Student: The target is ribosome hibernation promoting factor from Candidatus Marinimicrobia, possibly just one domain of it.
Target sequence: MFTGRHIPGPVDRINPITRTEATMRVEITARHLNVSDKMKQYVQDELNRLTKVFERIIDIHVIIEDAEAGQVKTELIVNVPGKTLTVEEKSRELTKAIDQVVGKMVRQLKKYKDKFKE
Starting binder, a nanobody numbered sequentially along its chain: QVQLVESGGGLVQAGGSLRLSCTASGYTFSILLMAWYRQAPGKERELVAAISNLRSTYYADSVKGRFTISRDNTKNTVSLQMDSLKPEDTAVYYCNANIRRGSDIDVYEFWGQGTQVTVSS

Here is the predicted structure of the unmutated complex.
Amino acid sequence: MFTGRHIPGPVDRINPITRTEATMRVEITARHLNVSDKMKQYVQDELNRLTKVFERIIDIHVIIEDAEAGQVKTELIVNVPGKTLTVEEKSRELTKAIDQVVGKMVRQLKKYKDKFKE
Amino acid sequence: QVQLVESGGGLVQAGGSLRLSCTASGYTFSILLMAWYRQAPGKERELVAAISNLRSTYYADSVKGRFTISRDNTKNTVSLQMDSLKPEDTAVYYCNANIRRGSDIDVYEFWGQGTQVTVSS
């Protein structure tokens, strides 16, 4: 008797469904510059702070754009039920611009949360 | 400057369907979250559905699985397909967009005139 060997590893079909699939959508748009994978991870980590402030965020769009004088302009757009919230900053350091728009957005989300009255 | 114009309301039997449409003019439609609200007599206005500029959607629990929101940025139109309608869906439906910019306290709110939806049975 002769049989061919083709045995897939069933252990490779890991089946834990986790709540991490409920992570909100983040879109990063870079205009006239490249954003490294390291910087994308930094942005994602900073945006996790927003979910602690308001869990009903629909999605987040970050637009990063080269600006004059060696500056980077960062616009943060957060969509919540019934409203679009936007903030922007410029800095020579992208990480500083990101930190500043996140801080501003936290304040905006707290104001919106107070009016929303879940 | 911004105008939202609704259409598609009417009278329908329970279990029926209607499609609402809202056309926007005067503002950059493609960056706005668009929403449908409704208000039944004697009740507060409530959010029904919303669709972001990235086309992510939100639905009130009472309409999930029955209503579908969509947008067409080339026509500046947002639509609400309403299926399996119930008498409790009877309300005036309003198209809406809201934006808050920066730390500016000014809120830009845009509302349509409303369209009546009546579900009988």
Every structure and every binding outcome discussed here is a computer prediction, not a laboratory measurement.

Student: The first edit is S52P. S52 sits in the binder's CDR2, where its side chain H-bonds to the target's D59 and rests against the target's N79. Is S52P likely to make the binder stickier toward the target?

Tutor: No, likely much less sticky, so S52 stays. With P52 the model no longer settles on a trustworthy placement of the binder. A probable reason is that proline has no hydroxyl, so it cannot replace the side-chain H-bond to D59.

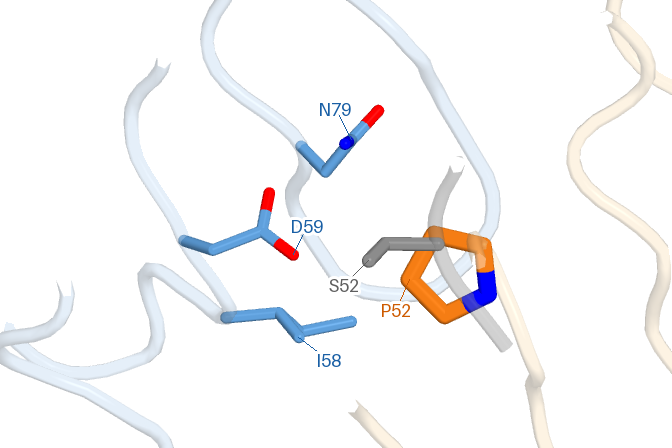
Close-up of S52P near target residues I58, D59 and N79, with the old side chain gray, the new one orange and the target blue. Each close-up shows one of several predicted models, with close polar atoms joined by dashes; the description keeps to bonds found in a majority of the models.

Student: The next design joins three CDR3 edits, R101G/G102Q/Y108L. In the baseline, R101 only grazes the target's T86. G102 pairs backbone to backbone with T86, and its backbone also H-bonds to Q108 of the target. The binder's Y108 has no lasting target contact. What would you expect this set to do to the strength of binding, if anything?

Tutor: Probably strengthen it, and by a large step, so all three edits enter the baseline. Oddly, none of the new residues holds a steady contact with the target. Instead the whole pose shifts: L32 now rests against T84, L33 reaches K83, and the N98 side chain H-bonds to the backbone of T84. Some older contacts to T84 are lost. The contacts don't explain the size of the gain, and the three edits can't be credited separately.

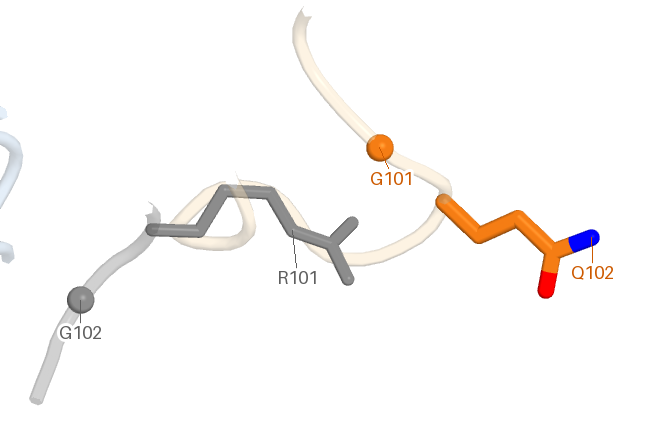
Close-up of R101G/G102Q, with the old binder laid onto the new pose; no target residue is close enough to be drawn.

Student: Now L54S, in CDR2. The backbone of L54 H-bonds to R25 of the target, while its side chain lies against R25, E27, D59 and H61. Does the L54S variant represent a predicted improvement in binding?

Tutor: No, a large predicted regression, and L54 stays. The model finds no dependable pose for S54. Serine is smaller and more polar than leucine, so it probably gives up much of the contact that L54 makes across those four residues.

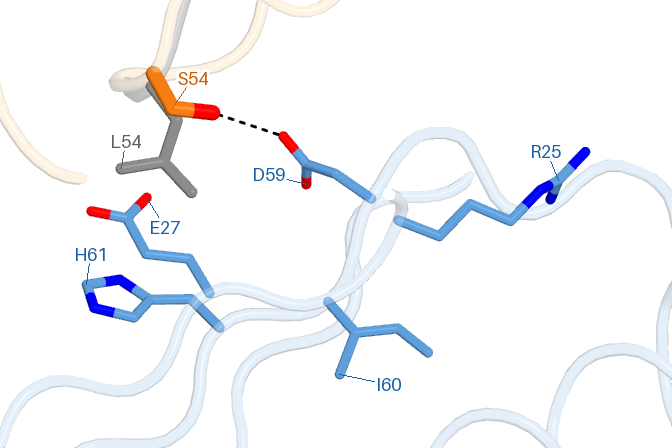
Close-up of L54S beside target residues R25, E27, D59, I60 and H61.

Student: Two positions along CDR2 is S56, which touches the target's I58 and D59 and H-bonds to D59 through its side chain. Which direction does predicted binding move with S56G?

Tutor: Upward, by a plain margin, and G56 joins the baseline. Glycine has no side chain to offer, yet the link to D59 survives, now made by the backbone of G56. Perhaps the smaller residue lets this part of the loop sit more comfortably against the target.

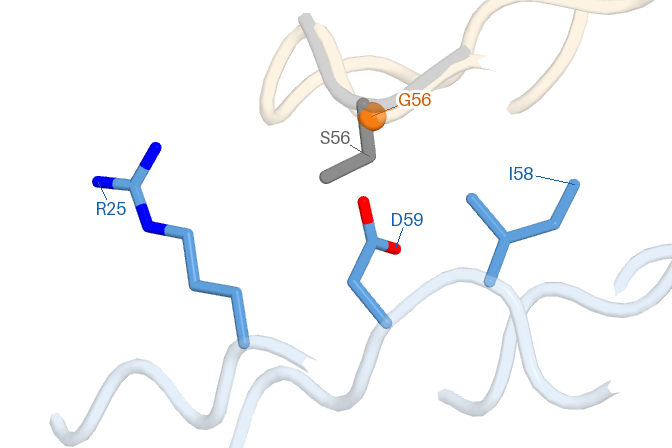
Close-up of S56G beside target residues R25, I58 and D59.

Student: In CDR1, L33 nestles against N79, G82 and K83 of the target. Suppose someone swapped in L33F. Would that be an upgrade for predicted binding?

Tutor: No, a steep predicted downgrade, so L33 remains. F33 leaves the model without a pose it can stand behind. Phenylalanine is also greasy, so the likelier problem is size: its ring may be too big for the space leucine fills.

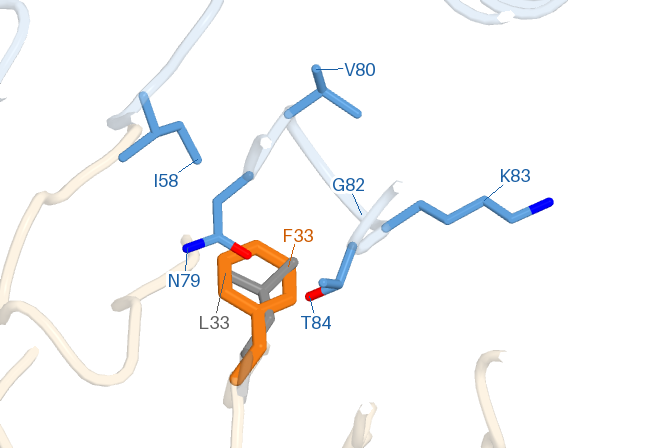
Close-up of L33F near target residues I58, N79, V80, G82, K83 and T84.

Student: With G56 in the baseline, consider L54S again. L54 still H-bonds to R25 through its backbone and lies against E27 and D59. If we introduced L54S here, should we expect the binder to improve?

Tutor: No, expect no meaningful change in predicted binding; the baseline keeps L54. This time S54 has a clear pose and its side chain H-bonds to D59, which may make up for the lost greasy contact. Nearby, the backbone of L32 gains an H-bond to N79, while Y58 of the binder moves off I58. The same edit did far worse before, so its predicted effect depends on the rest of the design.

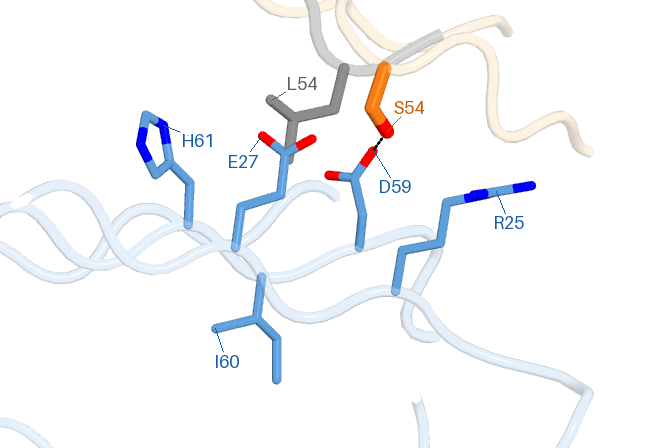
Close-up of L54S in the later baseline, with target residues R25, E27, D59, I60 and H61.

Student: Next is Q102T in CDR3. Q102 has no steady contact with the target. Is Q102T likely to make the binder stickier?

Tutor: No, likely unchanged, and Q102 stays. T102 finds no steady contact either. A side chain that doesn't meet the target probably has little direct say in binding, at least between these two polar residues.

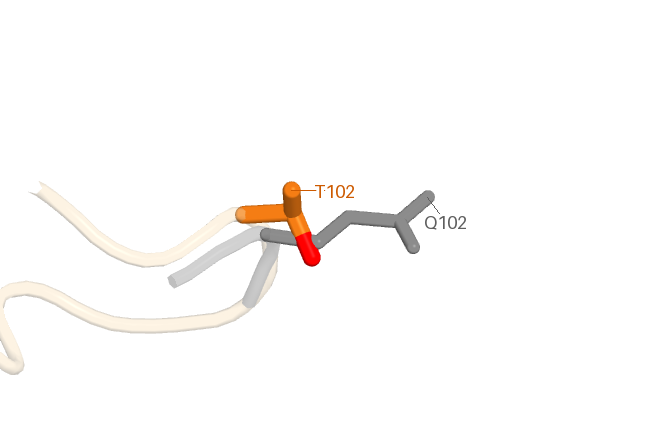
Close-up of Q102T; no target residue is close enough to be drawn.

Student: What about L54V? L54 has the same contacts as before: its backbone to R25, its side chain against E27 and D59. What would you expect L54V to do to the strength of binding, if anything?

Tutor: Probably nothing, so leucine is kept. V54 retains the backbone H-bond to R25 and the contacts with E27 and D59, and also touches H61. Elsewhere, N53 gains an H-bond to H61, but D104 of the binder comes close to E88, a pairing of like charges. Valine is slightly smaller but just as greasy, which probably explains why so little changes.

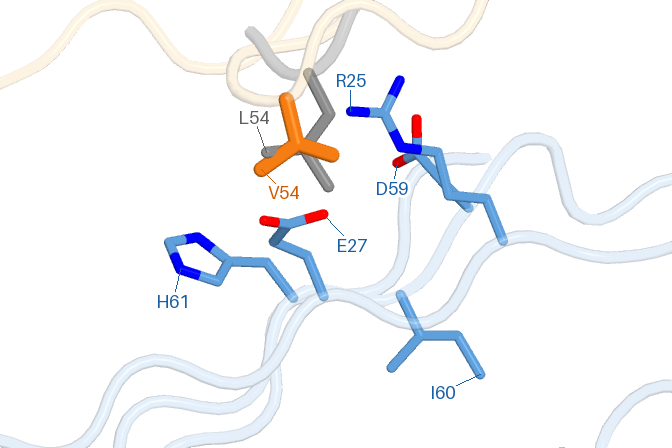
Close-up of L54V beside target residues R25, E27, D59, I60 and H61.

Student: And L54Q, starting from those same leucine contacts? Does that variant represent a predicted improvement?

Tutor: No, a large predicted regression; L54 stays. The Q54 side chain H-bonds to D59 and rests on it, but the backbone link to R25 and the contact with E27 are gone. Neighbors suffer too: L32 and N98 leave T84, and L33 leaves N79. S54 also H-bonded to D59 without this penalty, so that bond alone doesn't decide the result. The lost neighboring contacts may be the larger cost.

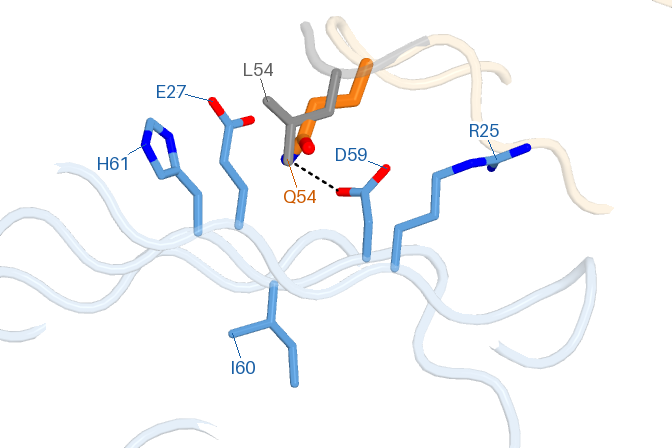
Close-up of L54Q beside target residues R25, E27, D59, I60 and H61.

Student: Back to S52, which still H-bonds to D59 and touches N79. Which direction does predicted binding move with S52N?

Tutor: Downward, and far, so S52 remains. No reliable pose emerges for N52. Asparagine can also form H-bonds, so polarity isn't what is missing; its bulkier amide group may simply fit poorly where a small hydroxyl sat.

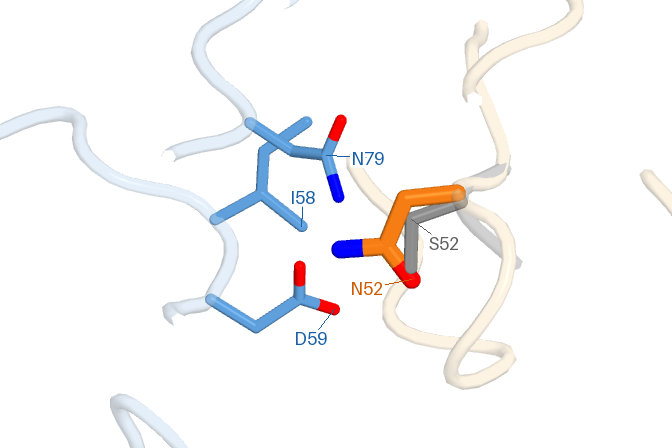
Close-up of S52N laid onto the earlier design's pose, with target residues I58, D59 and N79.

Student: Suppose someone swapped in S52T instead, replacing the same H-bond to D59 and contact with N79. Would that be an upgrade for predicted binding?

Tutor: Yes, a plain predicted upgrade, and T52 enters the baseline. Its side chain keeps the H-bond to D59 and now rests against I58, D59 and N79. Threonine keeps serine's hydroxyl and adds a methyl group, which probably supplies the extra contact. Around it, N53 gains an H-bond to H61 and the binder's Y58 gains one to R56, though V107 leaves T84 and D104 again sits near the like-charged E88.

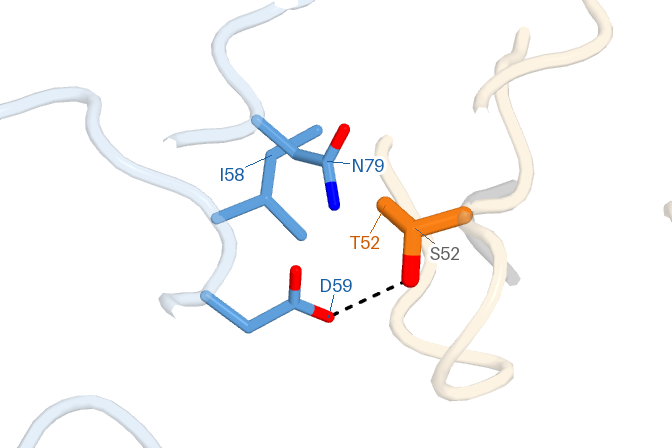
Close-up of S52T beside target residues I58, D59 and N79.

Student: T57, also in CDR2, makes only slight contact with the target's I58. If we introduced T57M, should we expect the binder to improve?

Tutor: No, expect no meaningful change in predicted binding, and T57 stays. M57 brushes I58 just as lightly. Methionine is longer and greasier, but this position probably faces too little of the target for that to matter.

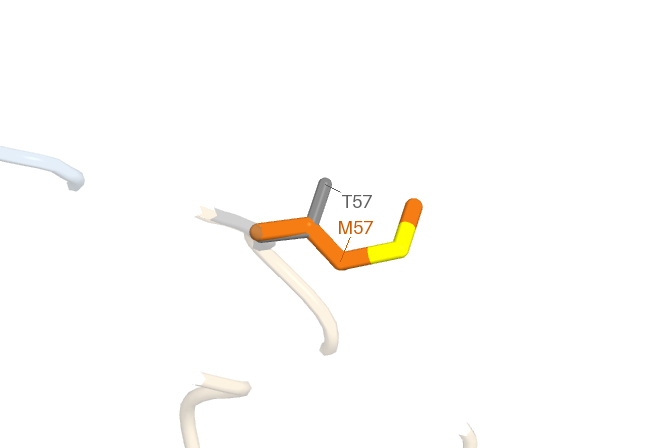
Close-up of T57M; no target residue is close enough to be drawn.

Student: At position 54, the edit is now L54Y. In the current baseline, L54 H-bonds to R25 through its backbone and lies against E27, D59 and H61. Is L54Y likely to make the binder stickier?

Tutor: No, likely less sticky, by a plain margin; leucine stays. Y54 still covers E27, D59 and H61, and its side chain H-bonds to H61. But the backbone link to R25 is lost, N53 gives up its H-bond to H61, and the binder's Y58 moves off I58. Tyrosine's larger ring may be crowding its neighbors.

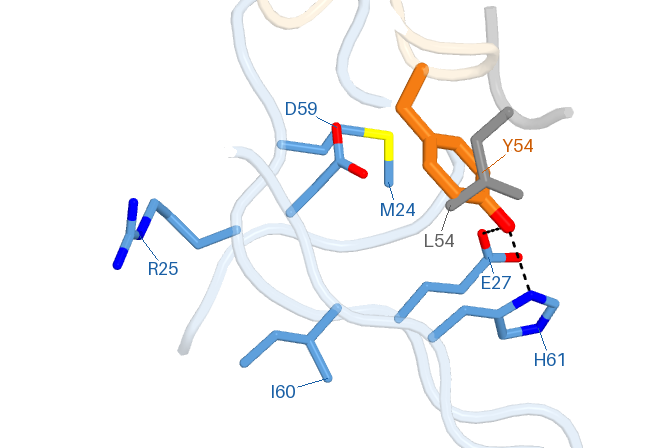
Close-up of L54Y beside target residues M24, R25, E27, D59, I60 and H61.

Student: Now a triple, L54G/G56V/N96R. L54 has the contacts just described, G56 lightly touches I58 and D59, and N96 in CDR3 grazes G82. What would you expect this set to do to the strength of binding, if anything?

Tutor: Probably weaken it, severely, so none of the three is kept. G54 has little hold on E27 and D59. V56 does press against R25, I58 and D59, and the R96 side chain H-bonds to the backbone of G82. Meanwhile L33 leaves G82 and K83, and N53 loses H61. Local gains evidently don't rescue the predicted interface, but the blame can't be divided among the three edits.

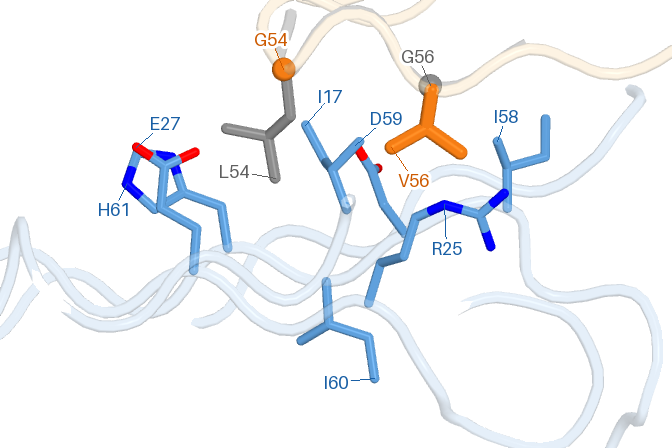
Close-up of L54G/G56V beside target residues I17, R25, E27, I58, D59, I60 and H61.

Student: Another triple is L54V/G56H/Y58K, all in CDR2. L54 and G56 are as before, while the binder's Y58 H-bonds to R56 and lies against I58 and P81. Does this variant represent a predicted improvement?

Tutor: No, a large predicted regression, and the baseline is unchanged. None of the three new residues has a dependable pose. L54V alone made no difference earlier, so suspicion falls on G56H, Y58K or the combination. One possibility is that K58, being positively charged, suits R56 poorly.

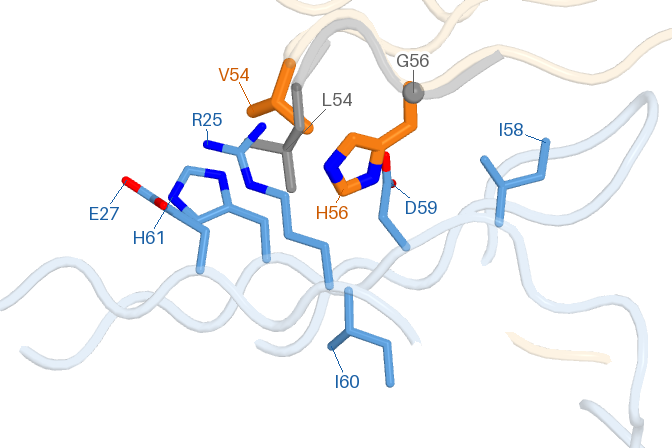
Close-up of L54V/G56H laid onto the earlier design's pose, with target residues R25, E27, I58, D59, I60 and H61.

Student: T52 touches I58, D59 and N79 and H-bonds to D59. Which direction does predicted binding move with T52R?

Tutor: Downward, by a wide margin, so T52 stays. The model can't place R52 with any confidence. Arginine's positive charge might seem a match for D59, but its long side chain is probably too large for this spot.

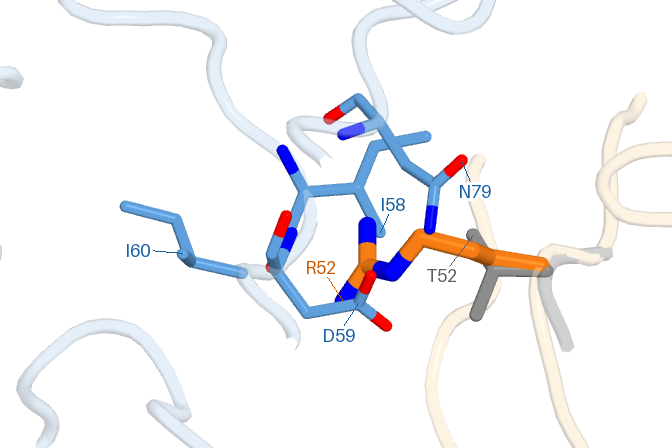
Close-up of T52R laid onto the earlier design's pose, with target residues I58, D59, I60 and N79.

Student: Suppose someone swapped in Y58F, removing the hydroxyl from the residue that H-bonds to R56 and lies against I58 and P81. Would that be an upgrade for predicted binding?

Tutor: No, more of a wash, and Y58 is kept. F58 loses the H-bond to R56 but still rests against I58 and P81. The aromatic ring probably matters more here than the hydroxyl.

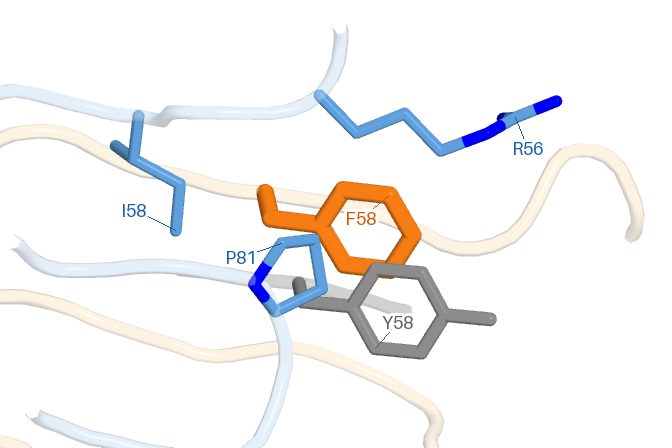
Close-up of Y58F beside target residues R56, I58 and P81.

Student: And T52D, replacing the same threonine contacts with I58, D59 and N79? If we introduced it, should we expect the binder to improve?

Tutor: No, expect a steep decline in predicted binding; T52 remains. D52 has no trustworthy pose. An aspartate here would bring a negative charge up to the target's own D59, and the two would likely repel.

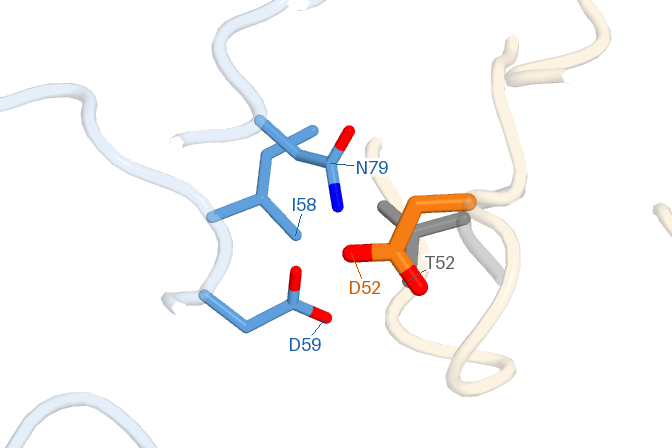
Close-up of T52D laid onto the earlier design's pose, with target residues I58, D59 and N79.

Student: So which design ends up best?

Tutor: The one carrying S52T/S56G/R101G/G102Q/Y108L, which is predicted to bind far better than the starting design.
Final binder sequence: QVQLVESGGGLVQAGGSLRLSCTASGYTFSILLMAWYRQAPGKERELVAAITNLRGTYYADSVKGRFTISRDNTKNTVSLQMDSLKPEDTAVYYCNANIRGQSDIDVLEFWGQGTQVTVSS

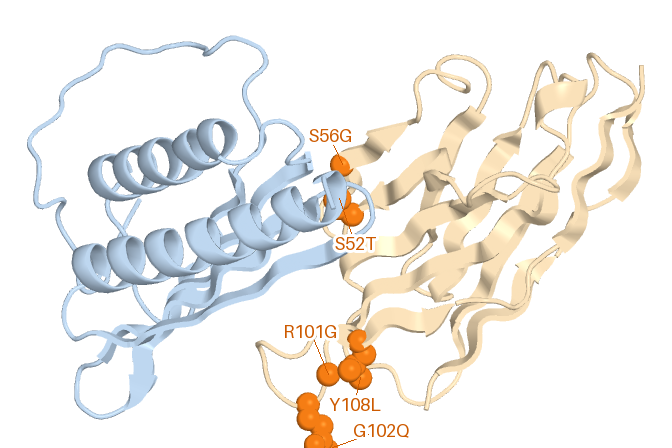
The whole final complex, with the target pale blue, the binder pale orange and the side chains that differ from the start shown as orange spheres.

Student: What does this target want from a binder?

Tutor: The predictions favor a closely fitted CDR2 above all. Position 52 wants a small side chain with a hydroxyl, to H-bond to D59. Threonine does better than serine, while proline, asparagine, arginine and aspartate all fare badly. Position 56 favors glycine over serine; bulkier residues there failed only in company, so their own effect is uncertain.

Position 54, facing E27, D59 and H61, suits leucine or valine. Serine is tolerated only in the later baseline, and glutamine and tyrosine are best avoided. Position 58 wants an aromatic ring against I58 and P81, with or without the hydroxyl; lysine looks doubtful but was never tested alone. In CDR1, keep L33 against G82 and K83, since phenylalanine appears too large.

CDR3 completes the modelled interface. The N98 side chain H-bonds to the backbone of T84, R100 forms a salt bridge with E75, and D104 forms one with K73 despite lying near E88. No edit tested those three, so keeping them is a sensible default rather than a demonstrated need. The gain from R101G/G102Q/Y108L belongs to the set. Positions 57 and 102, which hardly meet the target, tolerated the single swaps tried there, so effort is better spent elsewhere.